# Mutations in a nanobody directed at the regulator TfdS

The target was the HTH-type transcriptional regulator TfdS from Lachnospiraceae, possibly a single domain of it.

Target sequence: MTLQQLKYVVTVAETGTITNAAKKLYISQPSLTNAIHELEKEMNIVIFQRTNKGIVLSREGEDFLEYARQVLEQAAILEDKYKGQDGGRTQFFLLFRGDFFTFGEKEKYPCERQGNAV

Starting nanobody, numbered sequentially like the target: EVQLAESGGGLVEPGGSLRLSCAASGRISSDDDLGWGRQAPGKQRELVATIFSDGTTDYVDSVKGRFTISRDNAKNTVYLQMNSLKPEDTAVYYCNAQDWSGGRIGYESWGQGTQVTVSS

Co-folded model of the target and the binder:
Amino acid sequence: MTLQQLKYVVTVAETGTITNAAKKLYISQPSLTNAIHELEKEMNIVIFQRTNKGIVLSREGEDFLEYARQVLEQAAILEDKYKGQDGGRTQFFLLFRGDFFTFGEKEKYPCERQGNAV
Amino acid sequence: EVQLAESGGGLVEPGGSLRLSCAASGRISSDDDLGWGRQAPGKQRELVATIFSDGTTDYVDSVKGRFTISRDNAKNTVYLQMNSLKPEDTAVYYCNAQDWSGGRIGYESWGQGTQVTVSS
């Protein structure tokens, strides 16, 4: 299991489509789907399922992503602690990437991200 | 990867009808979901009709009762019959396929689009 795999599944869940997720991640669709399949095989789960309204999370997928988001959040905290080294938390506000919380100013508003981006 | 080629677009008067066709090349699984999306000028692309592998269909409200999606698995073709066309139906129409082989999320394909213009 890799942080990249977790980032990929979270991005598909957020964008709702493989096309939009691959564009946001700047990767090919085969790279994205292969990474998801490897993660699903390793965890012995199916994360995404089809509906007549598009792609949704399975019950196991919802549970998995809840933990995946927490892992990604802790990884961002760890990076901030050591990569920033001294007072560097502002440079870890990488909303330009759109993937992780930062500590400090804006980490508590996930819905702000979806509603106010132009 | 599947490639999708749309045809059947054109200029039609209000109240008229068009039938769009989408030929798929490459491998389409019987498990794939097929559909039609459209993009009007200055608007986002929207899925307007979907036909699922079990034969069930879904439509957005603005086309329900006027548009009919169907598939011919033997010909790897999906159709959109558009009746009672209105000027607001003017858009580029795109064929869509979502791969679900093995019950797992796969590649999503869009065609190049065919223009439909409804004007008097």

All structures and effects described here were computed, and none was measured.

## Replacing Ser53, Asp58, Arg104 and Gly106

As a result of asparagine in place of Ser53, arginine in place of Asp58, tyrosine in place of Arg104 and alanine in place of Gly106, predicted affinity fell sharply. The mutant could not be placed reliably on the target. The binder's Asp58 and Arg104 had formed salt bridges with target Lys53 and Glu40, which neither replacement could reproduce, but the four effects were inseparable.

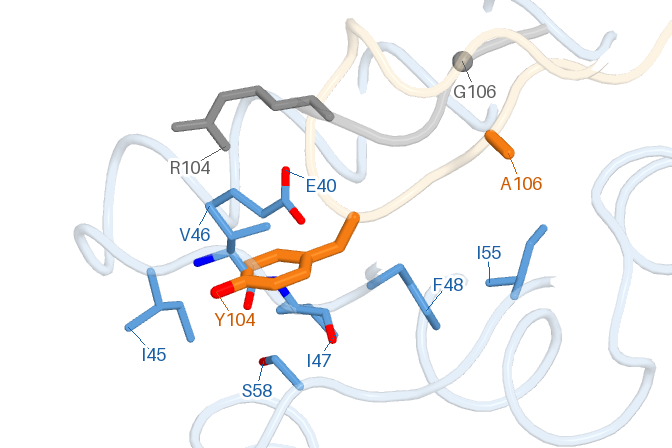
Tyr104 and Ala106, overlaid on the earlier pose near target Glu40 and Phe48, with old side chains gray, new ones orange and target residues blue. The close-ups each come from a single predicted structure, whose polar contacts are dashed; some don't hold up in repeat predictions, and the text doesn't count them.

## Replacing Asp33, Gly103, Ile105 and Tyr107

Introduced into the starting design, glutamate in place of Asp33, histidine in place of Gly103, tyrosine in place of Ile105 and serine in place of Tyr107 produced a large loss in predicted binding. No dependable complex emerged. The binder's Ile105 had rested against target Ile18, Phe48 and Ile55, a hydrophobic patch that tyrosine may have fitted poorly, although the other mutations could also have been responsible.

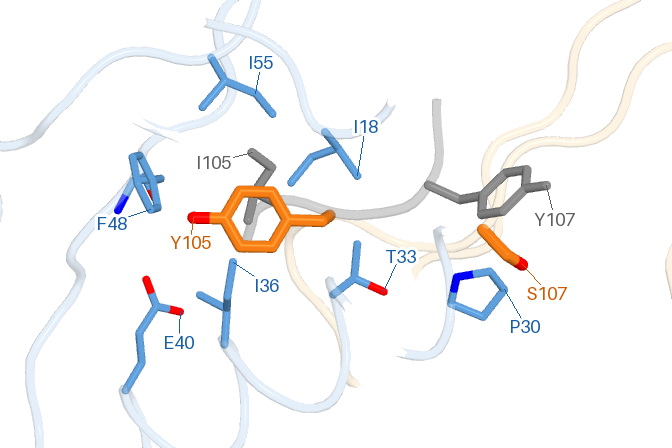
Tyr105 and Ser107 with target Ile18, Pro30, Phe48 and Ile55.

## Methionine in place of Asp33

Scoring methionine in place of Asp33 suggested much poorer binding, and left the binder's position uncertain. This CDR1 aspartate had formed a salt bridge with target Arg50. Methionine carries no charge, so losing that pairing was the likely cause.

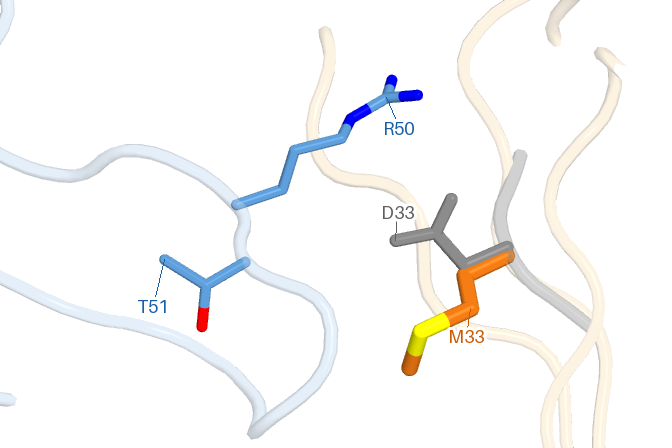
Met33, overlaid on the earlier pose, with target Arg50 and Thr51.

## Tyrosine in place of Asp32

Under the mutation to tyrosine in place of Asp32, predicted affinity moved upward, and this mutant became the working design. The aspartate had made no stable contact. Backbone hydrogen bonds now linked the binder's Tyr32 and Ser30 to target Arg50, replacing one from binder Asp31. The benefit may therefore have come from a resettling of CDR1.

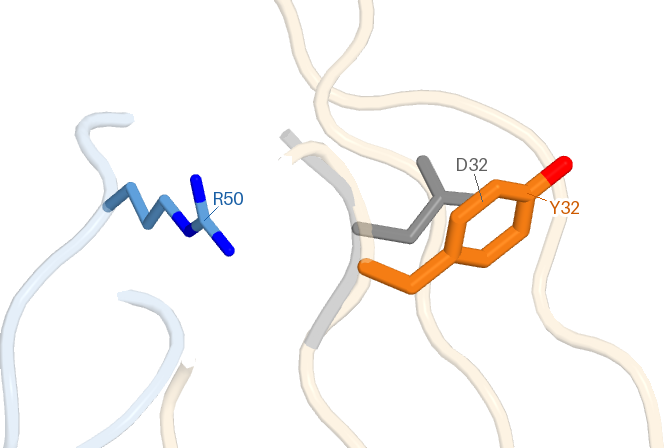
Tyr32 with target Arg50.

## Alanine in place of Gly106

As a result of alanine in place of Gly106, predicted affinity decreased steeply, and no trustworthy binding mode remained. This CDR3 glycine had only grazed target Ile18 and Thr33. There may have been no room for a methyl group, or the loop may have needed backbone angles that only glycine adopts easily.

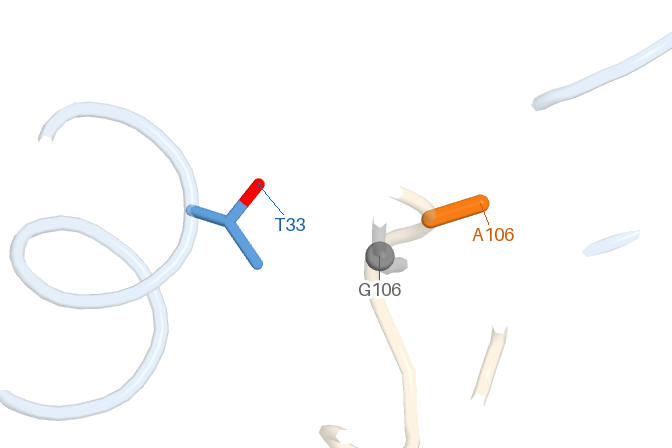
Ala106 with target Thr33.

## Methionine in place of Ser53

Introduced into the working design, methionine in place of Ser53 produced a loss in predicted binding. This CDR2 serine, initially hydrogen-bonded to target Arg50, by now only brushed it. The flexible methionine found no lasting contact to replace even that.

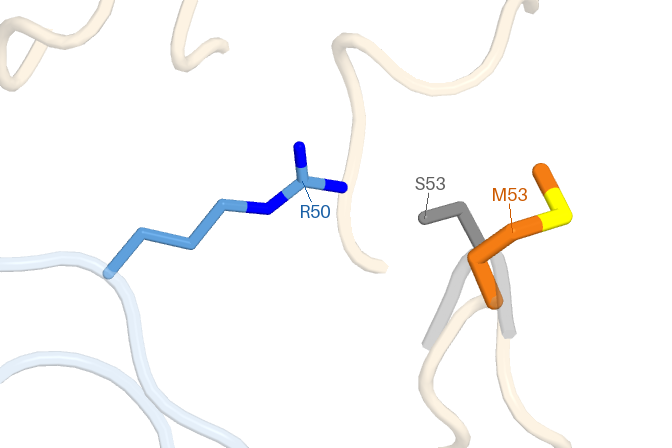
Met53 with target Arg50.

## Tryptophan in place of Ser53

Scoring tryptophan in place of Ser53 suggested better binding, and the mutation was carried forward. The indole lay against target Arg50, Thr51 and Asn52, and the binder's Thr56 gained contact with that asparagine. Since methionine had not helped, a broad, rigid ring probably suited this surface better than a flexible chain.

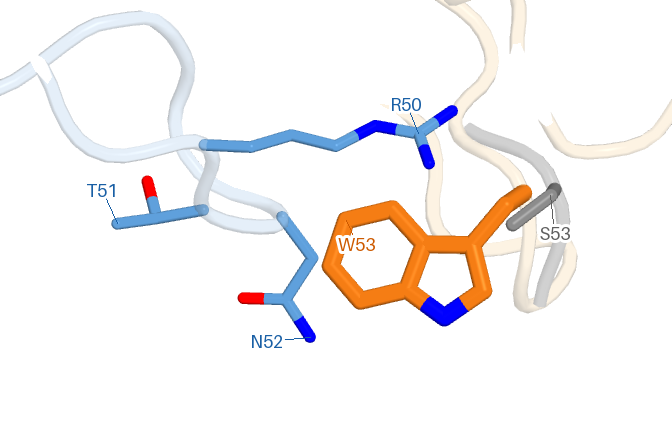
Trp53 with target Arg50, Thr51 and Asn52.

## Replacing Arg104, Ile105, Gly106 and Tyr107

With tyrosine in place of Arg104, glycine in place of Ile105, alanine in place of Gly106 and histidine in place of Tyr107, predicted affinity moved far downward. The complex could not be modelled with confidence. The mutations removed both the charge facing target Glu40 and the side chain covering the hydrophobic patch, and included Ala106, already unfavorable alone.

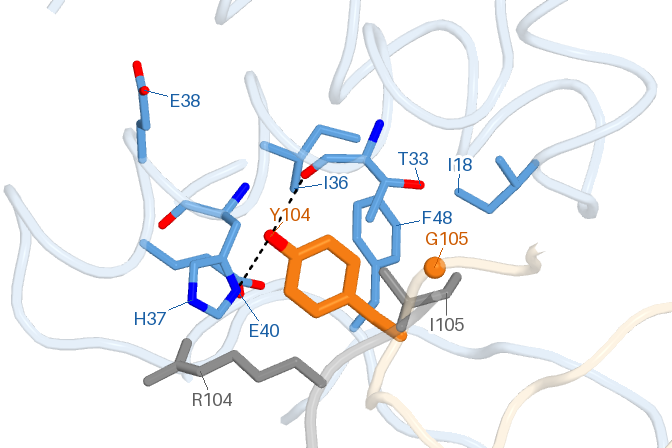
Tyr104 and Gly105 with target Ile18, His37, Glu40 and Phe48.

## Replacing Trp53, Trp100, Ile105 and Gly106

As a result of asparagine in place of Trp53, tyrosine in place of Trp100, threonine in place of Ile105 and methionine in place of Gly106, predicted affinity dropped greatly. No reliable arrangement was found. The binder's Trp100 had spanned target Phe48, Gln49, Arg50 and Ile55. Three packing side chains shrank while the glycine gained bulk, so no single cause could be identified.

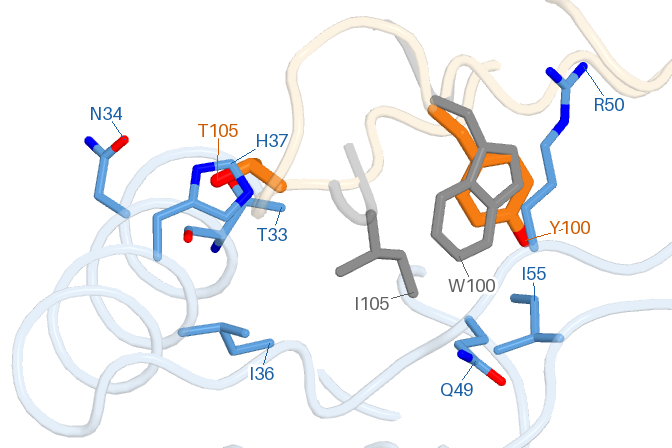
Tyr100 and Thr105, overlaid on the earlier pose, with target His37, Arg50 and Ile55.

## Leucine in place of Gly103

Introduced into the working design, leucine in place of Gly103 produced a severe loss in predicted binding, leaving the docking uncertain. The glycine had scarcely reached target Val46. So slight a contact explained little, but leucine may have crowded the interface or distorted CDR3.

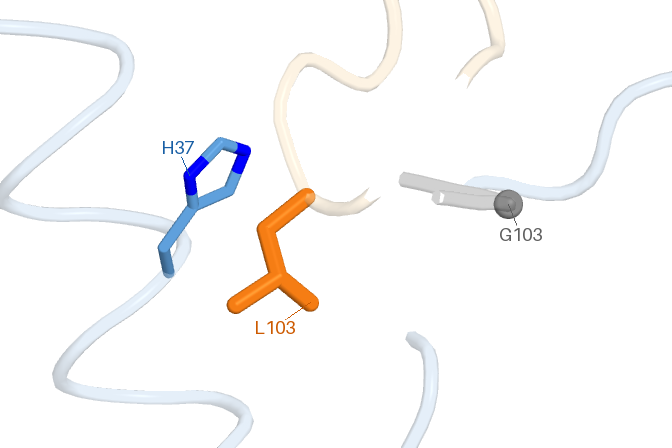
Leu103, overlaid on the earlier pose, with target His37.

## Tyrosine in place of Phe52

Scoring tyrosine in place of Phe52 suggested essentially unchanged binding, and phenylalanine was retained. Both CDR2 rings lay along the target loop of Asn52, Lys53 and Gly54. Tyrosine added a hydrogen bond to the backbone of that glycine, which perhaps only repaid the cost of removing water from the hydroxyl.

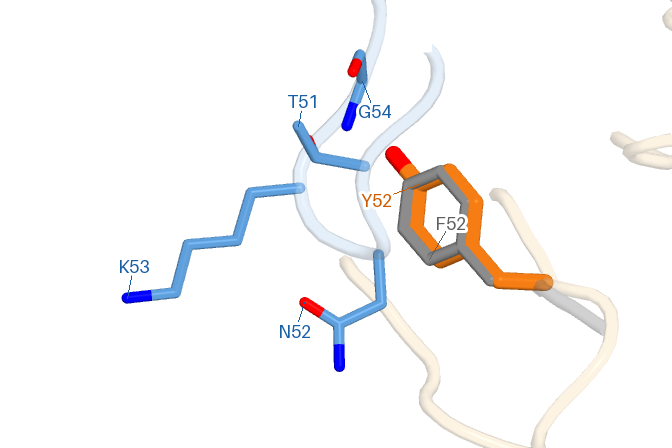
Tyr52 with target Asn52, Lys53 and Gly54.

## Glutamate in place of Ser101

Under the mutation to glutamate in place of Ser101, predicted affinity moved downward. This CDR3 serine had no persistent partner, and glutamate merely skimmed target His37. The contacts gave no clear explanation, though an unpaired charge near an interface can be costly.

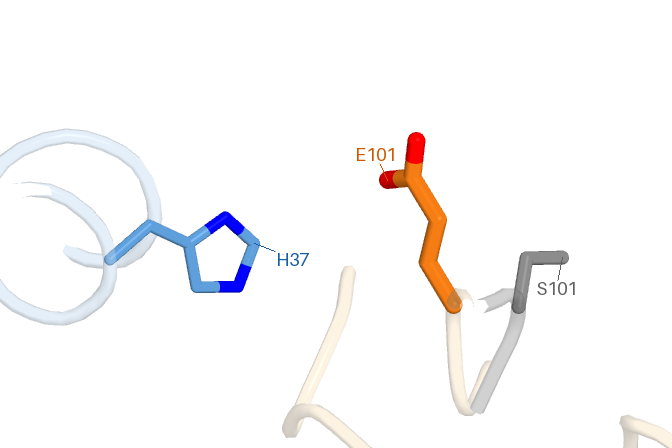
Glu101 with target His37.

## Replacing Thr56, Asp58, Arg104 and Ile105

As a result of isoleucine in place of Thr56, glutamate in place of Asp58, and lysine in place of both Arg104 and Ile105, predicted affinity decreased sharply. The mutant had no credible placement. The binder's Thr56 had hydrogen-bonded to target Asn52, and its Arg104 had engaged target His37, Glu40 and the Ile45 backbone. Lys105 would have put a charge on the hydrophobic patch, one plausible cause among several.

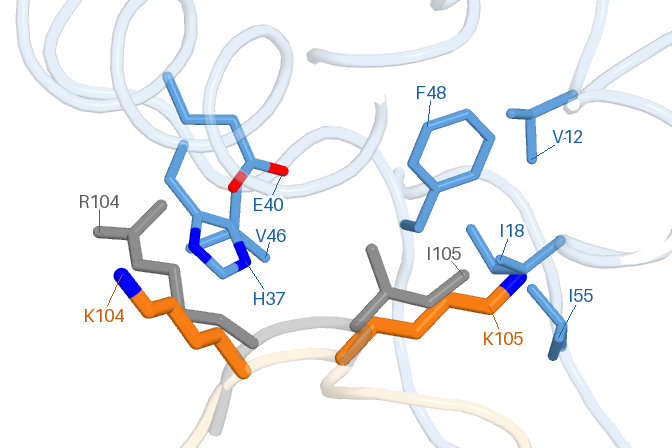
Lys104 and Lys105, overlaid on the earlier pose, with target Ile18, Glu40 and Phe48.

## Phenylalanine in place of Gln98

Introduced into the working design, phenylalanine in place of Gln98 produced a large loss in predicted binding, with no well-defined complex. This CDR3 glutamine had leaned on target Ile55. Although that neighbor is hydrophobic, a rigid ring may have been too bulky for the space.

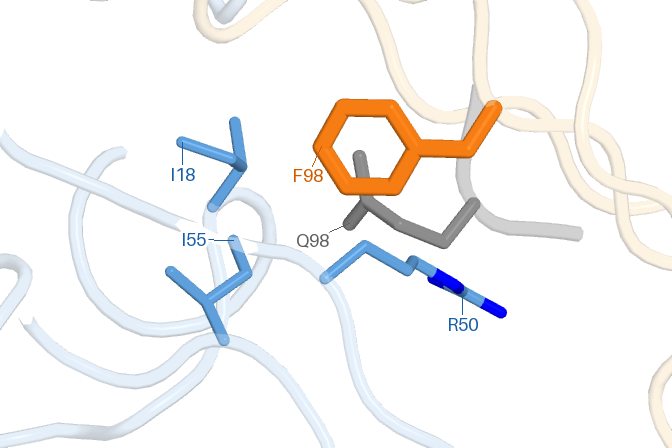
Phe98 with target Ile18, Arg50 and Ile55.

## Replacing Tyr32, Phe52, Asp99 and Tyr107

Scoring phenylalanine in place of Tyr32, tyrosine in place of Phe52, histidine in place of Asp99 and valine in place of Tyr107 suggested better binding, and all four entered the working design. The binder's Val107 touched target Gln29 as well as Pro30, its Tyr52 again bonded to the target's Gly54 backbone, and its Asp54 gained packing against target Asn52.

However, the binder lost its backbone bond from position 32 to target Arg50, and its Arg104 lost packing against target Glu40 while keeping the salt bridge. Neither residue at position 99 made a stable contact. Tyr52 alone had been neutral, and the gain could not be assigned to any one mutation.

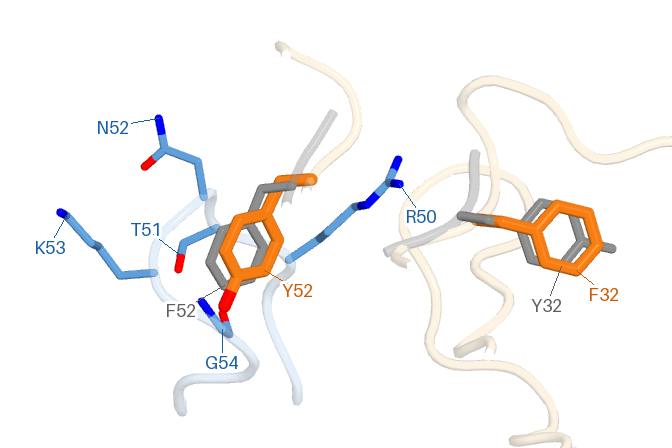
Tyr52 and Phe32 with target Arg50, Asn52, Lys53 and Gly54.

## Glutamate in place of Asp58

Under the mutation to glutamate in place of Asp58, predicted affinity moved steeply downward. The aspartate no longer made steady contact with the target, and glutamate only grazed target Lys53. Elsewhere, binder Asp54 lost its packing against target Asn52, and binder Arg104 its bond to the target's Ile45 backbone. The longer side chain may have shifted the binder, but these changes did not fully explain so large an effect.

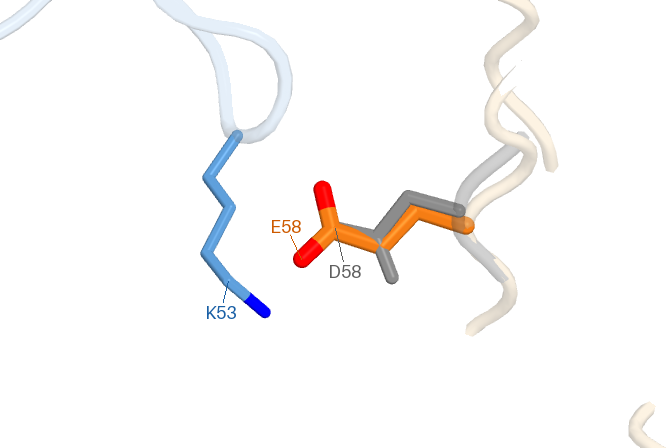
Glu58 with target Lys53.

## Replacing Asp33, Tyr52, Asp54 and Gln98

As a result of glycine in place of Asp33, phenylalanine in place of Tyr52, serine in place of Asp54 and aspartate in place of Gln98, predicted affinity fell greatly. The binding mode became indeterminate. Losing the salt bridge to target Arg50 was a likely contributor, given the earlier Met33 mutant, but contacts with target Asn52, Gly54 and Ile55 were also at stake.

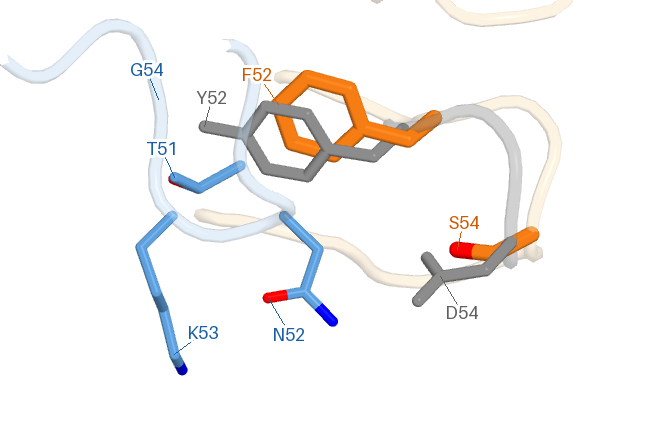
Phe52 and Ser54, overlaid on the earlier pose, with target Asn52, Lys53 and Gly54.

## Alanine in place of Gly106, revisited

Introduced into the updated working design, alanine in place of Gly106 again produced a large loss in predicted binding and no reliable complex. The glycine still lay just within reach of target Ile18 and Thr33, and the intervening mutations had apparently not relaxed the constraint on it.

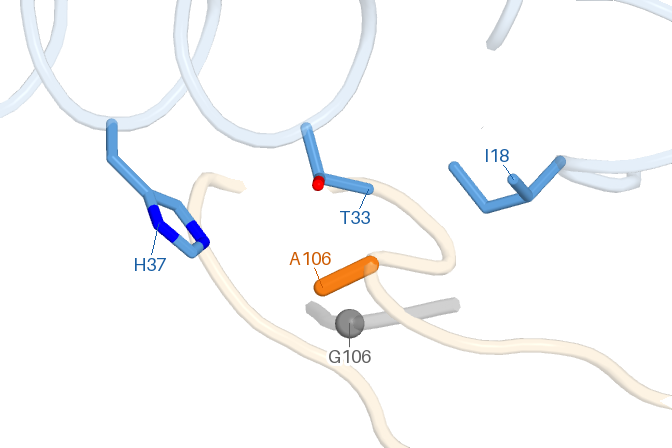
Ala106, overlaid on the earlier pose, with target Ile18, Thr33 and His37.

## Phenylalanine in place of Trp100

Scoring phenylalanine in place of Trp100 suggested much poorer binding. The smaller CDR3 ring kept contact with target Arg50 and Ile55 but no longer reached Phe48 or Gln49. In CDR2, Tyr52 lost its bond to target Gly54, and Thr56 its contacts with target Asn52. The full indole thus appeared to help seat the neighboring loop as well.

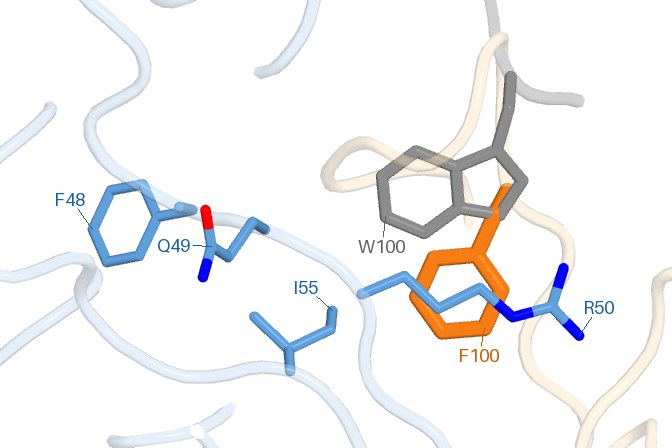
Phe100 with target Phe48, Gln49, Arg50 and Ile55.

## The final design and the target's preferences

The best design carried Phe32, Tyr52, Trp53, His99 and Val107. It was predicted to bind far better than the starting nanobody, through a confidently modelled interface.

Final sequence: EVQLAESGGGLVEPGGSLRLSCAASGRISSDFDLGWGRQAPGKQRELVATIYWDGTTDYVDSVKGRFTISRDNAKNTVYLQMNSLKPEDTAVYYCNAQHWSGGRIGVESWGQGTQVTVSS

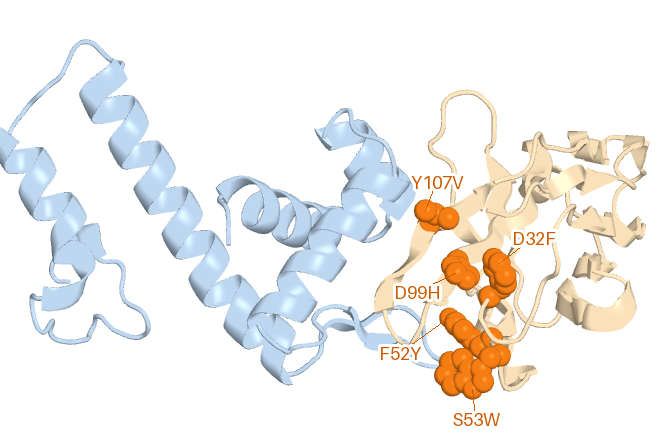
The final complex, with the target pale blue, the binder pale orange and side chains that differ from the start as orange spheres.

The predictions favored a binder that surrounded target Arg50 with an aspartate at position 33 and tryptophans at 53 and 100. The adjoining target loop, Asn52 to Gly54, accepted phenylalanine or tyrosine at binder position 52 and hydrogen bonds from binder Asp54 and Thr56.

In CDR3, the favored designs kept Ile105 on the target's Ile18, Phe48 and Ile55, and Arg104 paired with target Glu40, although neither was mutated alone. The binder's Val107 covered target Gln29 and Pro30, while its Glu108 and framework Trp110 hydrogen-bonded to target Thr19.

The predictions argued against adding side chains at the binder's Gly103 and Gly106, removing the charge at 33, shrinking the ring at 100, or placing methionine at 53, phenylalanine at 98 or glutamate at 58 or 101.